Engineer: The surface in question belongs to ribose 1,5-bisphosphate phosphokinase PhnN from Gammaproteobacteria, where strands and helices form a hydrophobic patch bordered by charged side chains. A 64-residue minibinder covers it.

Target sequence: MAKLFYVLGASGAGKDSLIEAARERFCDRLMVAHRYITRPASAGSENHIALTDAEFDLRIRQALFSMHWRANGLRYGVGREVESWLASGMDVMVNGSRAYLPFAQGLFGEQLNVVWISVSPDALRERLEARGRESMDDIAQRLERAIHYDAVRPASAIHFDNSGKLEDTVAQFACQLDQALCKENRDKQR

Starting binder: MFSPRENKLLGRNLAADVVYDYENGKHTLEEVIQMFKDYYRDVFSENPQGLKIFLEVVKKYYGL

Folding the sequences together gives this model.
Amino acid sequence: MAKLFYVLGASGAGKDSLIEAARERFCDRLMVAHRYITRPASAGSENHIALTDAEFDLRIRQALFSMHWRANGLRYGVGREVESWLASGMDVMVNGSRAYLPFAQGLFGEQLNVVWISVSPDALRERLEARGRESMDDIAQRLERAIHYDAVRPASAIHFDNSGKLEDTVAQFACQLDQALCKENRDKQR
Amino acid sequence: MFSPRENKLLGRNLAADVVYDYENGKHTLEEVIQMFKDYYRDVFSENPQGLKIFLEVVKKYYGL
């Protein structure tokens, strides 16, 4: 059964960087969905599909989103193409929302596999202190939010700890995904 | 006409938006009822299964 990898991680855990590495490394066997966002194409660091609010509403009314949610004053959508990819036997990766996870679980059931990317408070503190941009109070608040976020990680989640060098975490992430994907690829190549 | 899957997607995803607003304290029950009259009823006009799913979730969160 094809798998939907639903990726979660606190701010500062490096979720976007790891998703992009997976897209590049597994471009021939893993479909990483682009999200539809009500944000200009030039804004943010994500390679997203920019929609106006009216364009987003039309896609809702036509049932063209598999999933959609709101966060940070913006609207996020994952298109129906992910359902076609899963039906074709392809594994899919989605940059997900923690708040939306219960709804995603209701839609995809056993196909949905949570991938959780974490960073230790010590590693996050070191990164923030090295930048020198945040006050000690801002750093303390970000550490508290990351701890709170990680406290609700499901025991069944595929967990990647990004506390070390990003390059090492990317290799571990790719290795674990490659083991899951390799079983599927060996079967198809017979 | 929407398939059973499309009915489920529309109902659950629009309910997720309402639940997000509830969890952030944005709307009273009266405001949600008005939003239903102004928007959601039209969206579900030919989708009774999607409407059923939507209402079940919304009623749960608003204690109805």
């Amino acid at each position: 059964m094809a798998k939907l990898f639903y990726v979660l991680g606190a701010s500062g855990a490096g979720k976007d960087s790891l998703i992009e590495a997976a897209r590049e490394r597994f471009c021939d066997r893993l479909m990483v969905a682009h999200r539809y966002i009500t944000r200009p194409a030039s804004a943010g660091s994500e390679n997203h599909i920019a929609l106006t609010d009216a364009e987003f509403d039309l896609r809702i009314r036509q049932a063209l989103f598999s999933m959609h949610w709101r966060a940070n004053g913006l609207r996020y959508g994952v298109g129906r193409e992910v359902e076609s990819w899963l039906a074709s036997g392809m594994d899919v990766m989605v940059n997900g929302s923690r708040a939306y996870l219960p709804f995603a679980q209701g839609l995809f059931g056993e196909q949905l596999n949570v991938v959780w990317i974490s960073v230790s408070p010590d590693a996050l503190r070191e990164r923030l202190e090295a930048r020198g941009r945040e006050s000690m109070d801002d750093i303390a608040q970000r550490l508290e939010r990351a701890i709170h976020y990680d406290a609700v990680r499901p025991a069944s989640a595929i967990h990647f700890d990004n506390s070390g060098k990003l390059e090492d975490t990317v290799a571990q992430f790719a290795c674990q995904l490659d083991q899951a994907l390799c079983k599927e690829n060996r079967d198809k190549q017979r | 006409m929407f398939s059973p899957r499309e009915n489920k997607l529309l109902g659950r995803n629009l309910a997720a938006d309402v639940v997000y607003d509830y969890e952030n304290g944005k709307h009273t029950l009266e405001e949600v009822i008005q939003m239903f009259k102004d928007y959601y009823r039209d969206v579900f006009s030919e989708n009774p299964q999607g409407l059923k799913i939507f209402l079940e979730v919304v009623k749960k969160y608003y204690g109805l």

Analyst: The binder's first helix lies across target Tyr100, Phe103 and Leu107, with salt bridges to Arg80 and Glu83 at one end and Arg70 at the other. All structures and outcomes here are predictions, with no measurements behind them.

Engineer: Each candidate faces the incumbent, the best design so far. Suppose someone swaps in R5V and L14K, both in the first helix. Is that an upgrade?

Analyst: No, a large predicted downgrade. Binder Arg5 forms a salt bridge with target Glu83 and a hydrogen bond to the Leu107 backbone, while binder Leu14 rests against target Ile60. The candidate has no reliable placement, and the two swaps' effects cannot be separated.

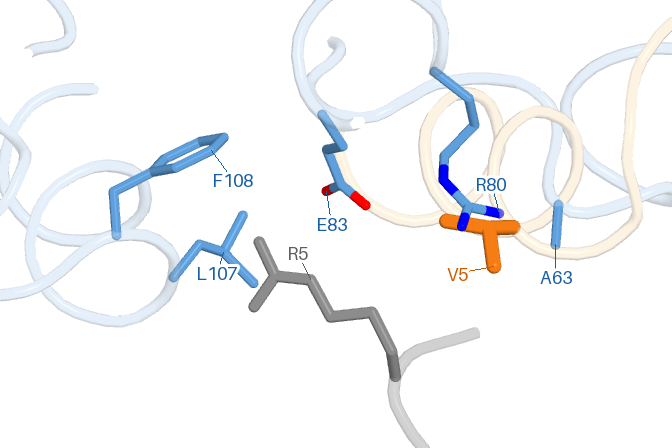
R5V overlaid on the earlier pose, with the old side chain gray, the new one orange, and target residues including Glu83 and Leu107 blue. Each close-up shows one of several predicted models, with close polar atoms joined by dashes; the description keeps to bonds found in a majority of the models.

Engineer: What is the expected effect of L14N alone?

Analyst: It is expected to diminish binding sharply. No dependable pose emerges. Asparagine is polar and probably a poor substitute for leucine against the target's hydrophobic Ile60.

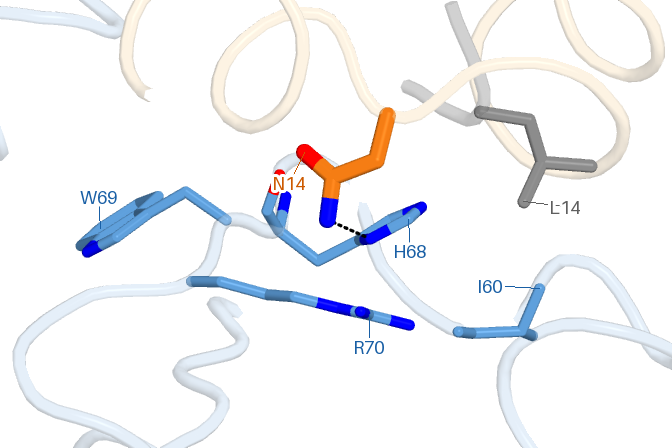
L14N beside target Ile60, His68, Trp69 and Arg70.

Engineer: Would N13S, in the middle of that helix, be preferred over the incumbent?

Analyst: No, the incumbent is predicted to bind far better. Binder Asn13 hydrogen-bonds to target Tyr100 and the Ser66 backbone while lying against Met67 and His68. Serine may be too short to span those partners, and the candidate's position is uncertain.

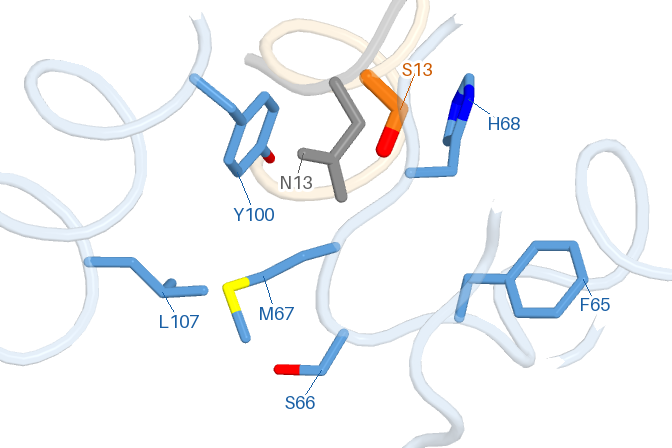
N13S among target Ser66, Met67, His68 and Tyr100.

Engineer: Tell me plainly whether R12Y with H27K helps or harms.

Analyst: It helps predicted binding greatly, and this candidate becomes the incumbent. Binder Arg12 touches only target Leu107, whereas tyrosine spreads across Phe103, Gly106 and Leu107. In a binder loop, His27 has no lasting contact, and its replacement lysine sits near the similarly charged target Arg70. Binder Asn13 and Asp17 gain hydrogen bonds to target His68, and binder Leu10 meets target Ala63, though Leu14 loosens from target Ile60. A ring covering the hydrophobic patch is a plausible explanation, but neither swap is tested alone.

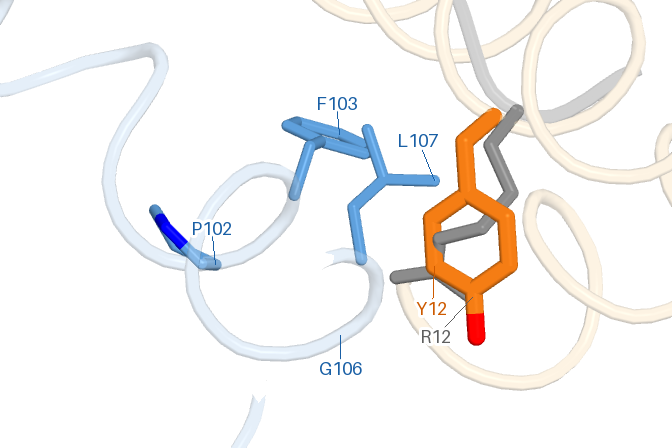
R12Y with target Pro102, Phe103, Gly106 and Leu107.

Engineer: Is K8R with Y12F a favourable change?

Analyst: No, it is computed to be strongly unfavourable. Binder Arg8 keeps lysine's hydrogen bond to the target Gly106 backbone but loses its packing against Leu107. Binder Phe12 touches the same residues as tyrosine, while Asp17 trades its hydrogen bond to target His68 for a backbone one with Arg70. The lost packing or the missing hydroxyl could matter, but these modest changes don't fully explain so large a drop.

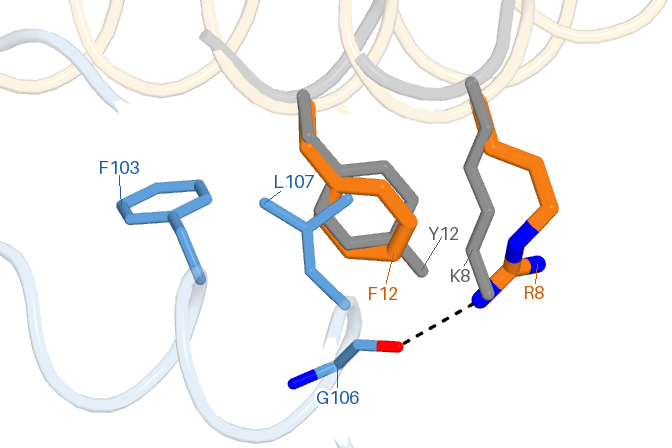
Y12F and K8R near target Phe103, Gly106 and Leu107.

Engineer: Suppose someone swaps in R5L. Would that be an upgrade?

Analyst: No, a steep predicted downgrade, with no trustworthy pose. Leucine can reproduce neither arginine's salt bridge to target Glu83 nor its hydrogen bond to the Leu107 backbone. This position seems to need polar chemistry that hydrophobic bulk cannot supply.

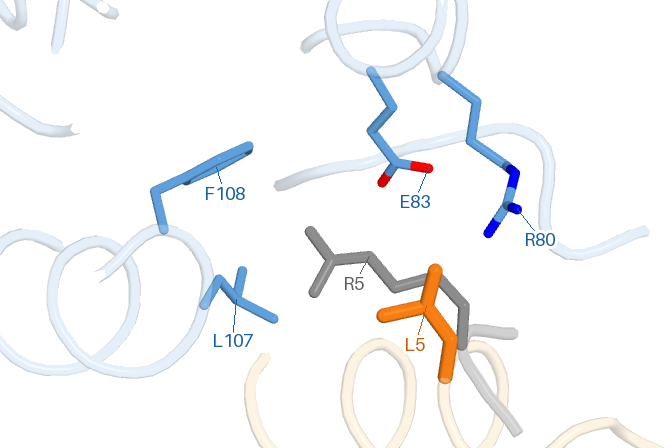
R5L near target Arg80, Glu83, Leu107 and Phe108.

Engineer: What should I expect from V57L, in the third helix?

Analyst: Expect diminished binding. In the incumbent, Val57 touches target Phe103. Leucine, although larger, fails to hold that contact, and binder Asp17 loses its hydrogen bond to target His68. Valine's compact shape may fit this space better.

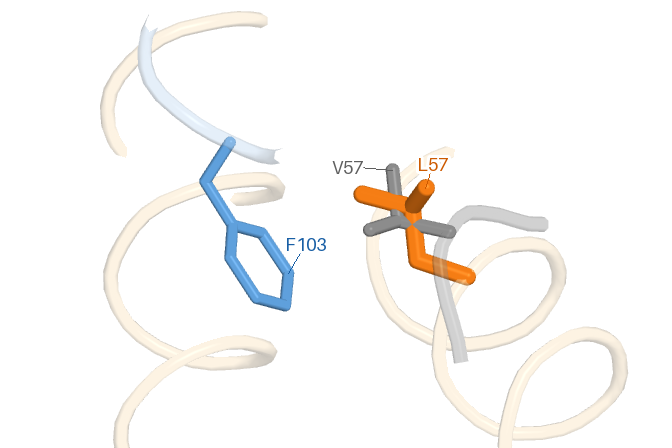
V57L with target Phe103.

Engineer: Would a candidate with Y12S and D17Y be preferred?

Analyst: No, modelled binding is far better for the incumbent. Serine removes the ring covering target Phe103 and Leu107, and tyrosine replaces the carboxylate beside target His68 and Arg70. Either could be costly, and the candidate cannot be placed with confidence.

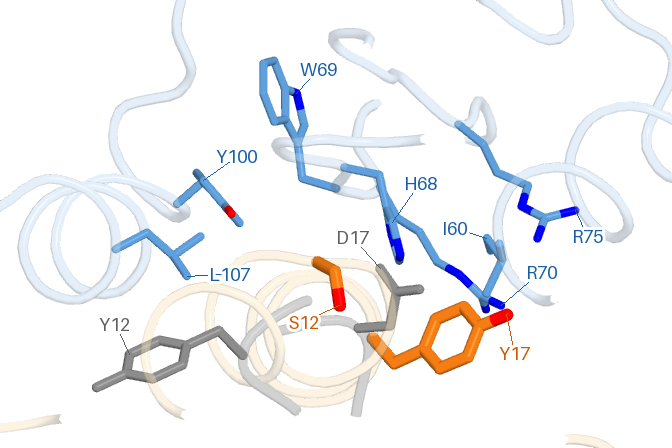
D17Y and Y12S overlaid on the earlier pose, near target His68, Arg70, Tyr100 and Leu107.

Engineer: Does L9Y with N13Q help or harm?

Analyst: It harms predicted binding badly. Binder Tyr9 keeps leucine's contacts with target Ser66 and Leu107 but loses Arg80. Binder Gln13 still hydrogen-bonds to target His68 and Tyr100, but gives up the Ser66 backbone bond and Met67 packing. The binder shifts, its Phe2 leaving target Gln62 and Ala63 and its Arg5 approaching the positive target Arg80. Both replacements are bigger, so crowding is a possible cause.

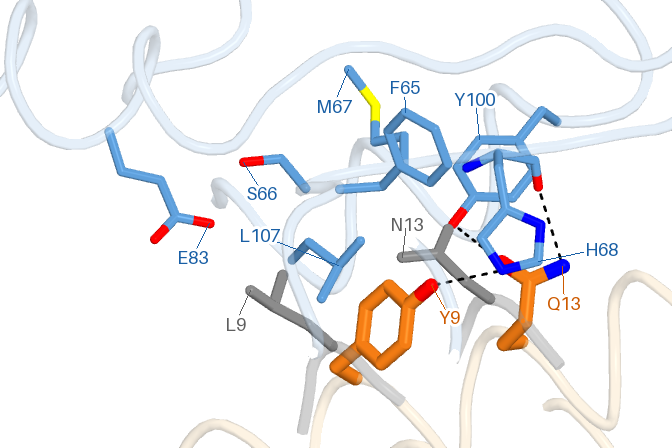
N13Q and L9Y among target Ser66, Met67, His68, Tyr100 and Leu107.

Engineer: Is V57R favourable?

Analyst: No, the prediction is highly unfavourable, and no convincing pose remains. A long, charged side chain probably suits target Phe103 poorly. Together with the leucine result, this suggests that binder position 57 needs something both small and nonpolar.

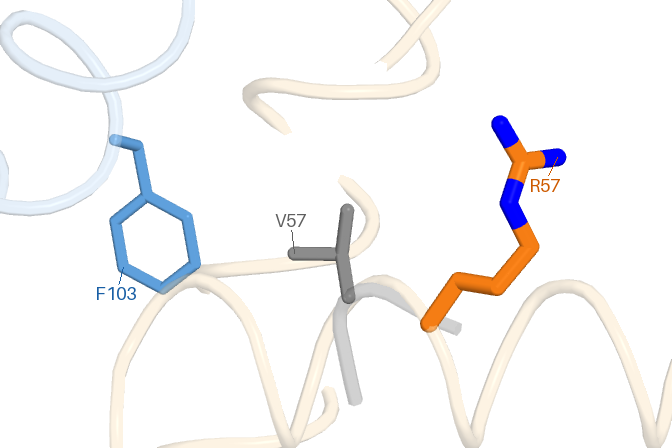
V57R overlaid on the earlier pose, beside target Phe103.

Engineer: Suppose N13D and L14Y go in together. An upgrade?

Analyst: No, a major computed downgrade, leaving the placement unresolved. Aspartate has asparagine's size but lacks its hydrogen-bond donor and brings a charge up to the target backbone at Ser66 and His68. Tyrosine adds bulk where binder Leu14 only grazes target Ile60 and His68. Either swap might be responsible.

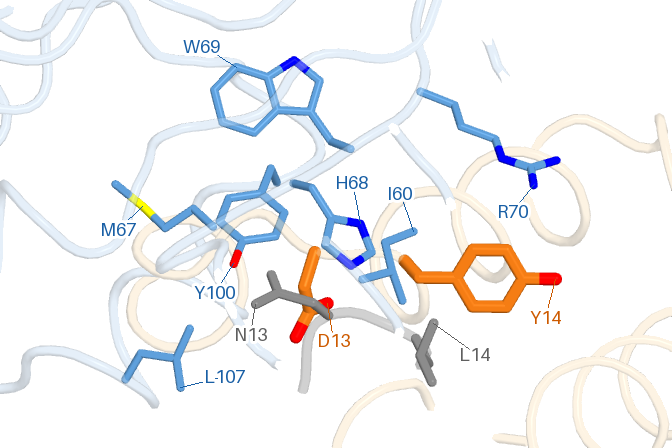
N13D and L14Y overlaid on the earlier pose, near target Ile60, Met67, His68 and Tyr100.

Engineer: What is the expected effect of L10V with A16G?

Analyst: Binding is expected to fall substantially. Binder Val10 still touches target Ala63, as leucine does. Binder Ala16 nestles against target Tyr100 and Phe103, whereas glycine hardly reaches Phe103. The pose moves, breaking the bond from binder Lys8 to target Gly106 and parting binder Val57 from Phe103. Both new residues are also poorer helix formers, which may compound the loss of alanine's methyl group.

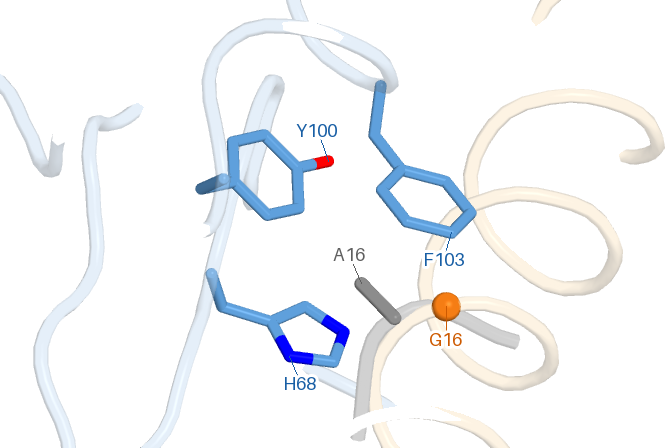
A16G with target His68, Tyr100 and Phe103.

Engineer: Would Y39K, in the second helix, be preferred over the incumbent?

Analyst: Yes, it is predicted to bind better, and it is carried forward. Binder Tyr39 only brushes target Arg70, while Lys39 forms a salt bridge with target Asp57 and a backbone hydrogen bond with Arg61. Neighbouring binder Tyr40 now hydrogen-bonds to target Asp57 and lies against Ile60 and Arg61, and binder Lys27 is no longer close to Arg70. These gains apparently outweigh the new lysine's proximity to the positive target Arg70 and Arg75, and the lost contact between binder Leu10 and target Ala63.

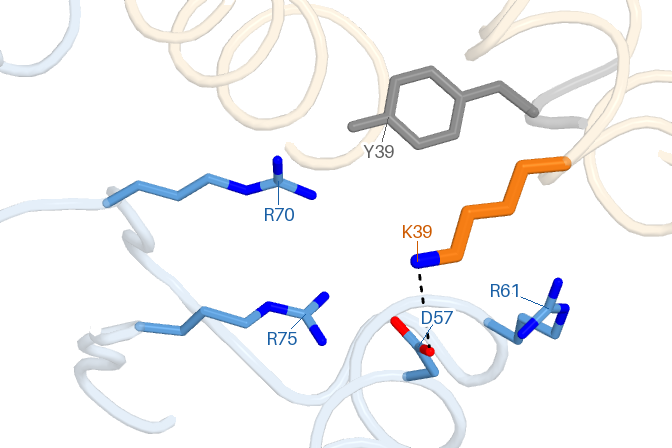
Y39K among target Asp57, Arg61, Arg70 and Arg75.

Engineer: Does V43Q, a turn further along, help or harm?

Analyst: Neither, really: predicted binding is about the same, so the incumbent stays. Glutamine leans on target Arg61 as valine does, suggesting room for a polar side chain here. Hydrogen bonds from binder Asp17 to target His68 and from binder Lys39 to target Arg61 disappear, perhaps offset by less repulsion between Lys39 and target Arg70.

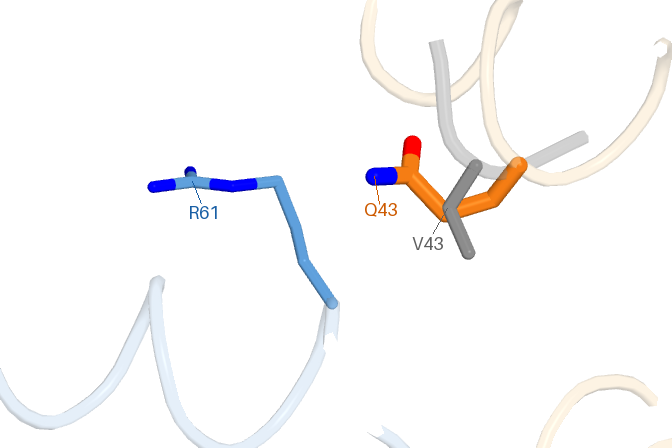
V43Q beside target Arg61.

Engineer: Is A15F, back in the first helix, a favourable change?

Analyst: No, it is predicted to be unfavourable. Binder Ala15 scarcely meets target Phe103, and phenylalanine does pack against it. However, binder Tyr12 loses its own contact with Phe103, and binder Asp17 loses its hydrogen bond to target His68 and its salt bridge to Arg70. The new ring seems to compete for a surface that is already well covered.

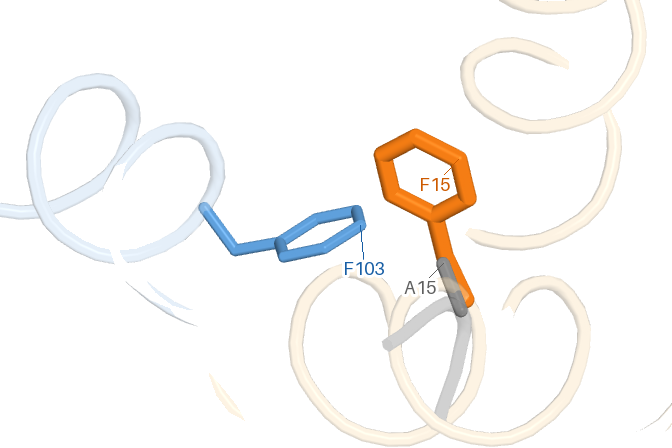
A15F beside target Phe103.

Engineer: Which design is best overall?

Analyst: The one carrying R12Y, H27K and Y39K. It is predicted to bind far better than the start, with a confidently modelled interface.

Final binder: MFSPRENKLLGYNLAADVVYDYENGKKTLEEVIQMFKDKYRDVFSENPQGLKIFLEVVKKYYGL

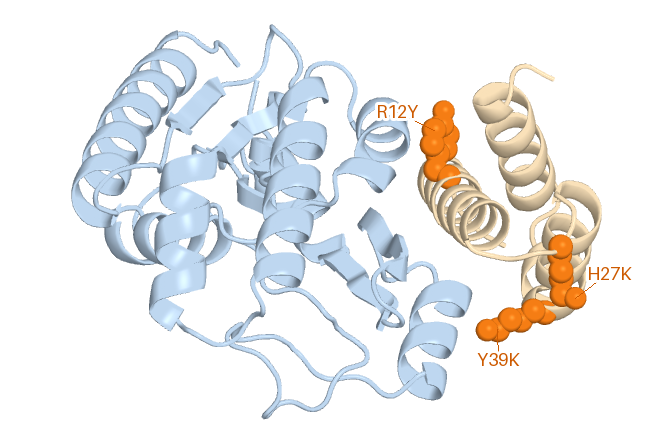
The final complex, with the target pale blue, the binder pale orange, and the side chains changed by R12Y, H27K and Y39K as orange spheres.

Engineer: So what does this target want from a binder?

Analyst: The predictions favour a close-fitting cover over target Tyr100, Phe103 and Leu107, built from the binder's aromatic Tyr12, aliphatic Leu9, and compact Ala16, Val19 and Val57. Beside it, they favour the amide of binder Asn13 against the target strand's backbone, and hydrophobic Leu14 against target Ile60.

Around the rim, they favour complementary charges: binder Arg5 and Lys39 facing target Glu83 and Asp57, and binder Glu6, Asp17, Asp21 and Asp42 facing the target's arginines. Binder position 43 tolerates valine or glutamine.

They argue against making binder position 5 hydrophobic, shortening Asn13, making Leu14 polar, or enlarging Ala15 or Val57. The evidence at positions 8, 9, 10, 12, 16, 17 and 27 is less direct, because those swaps come only in pairs.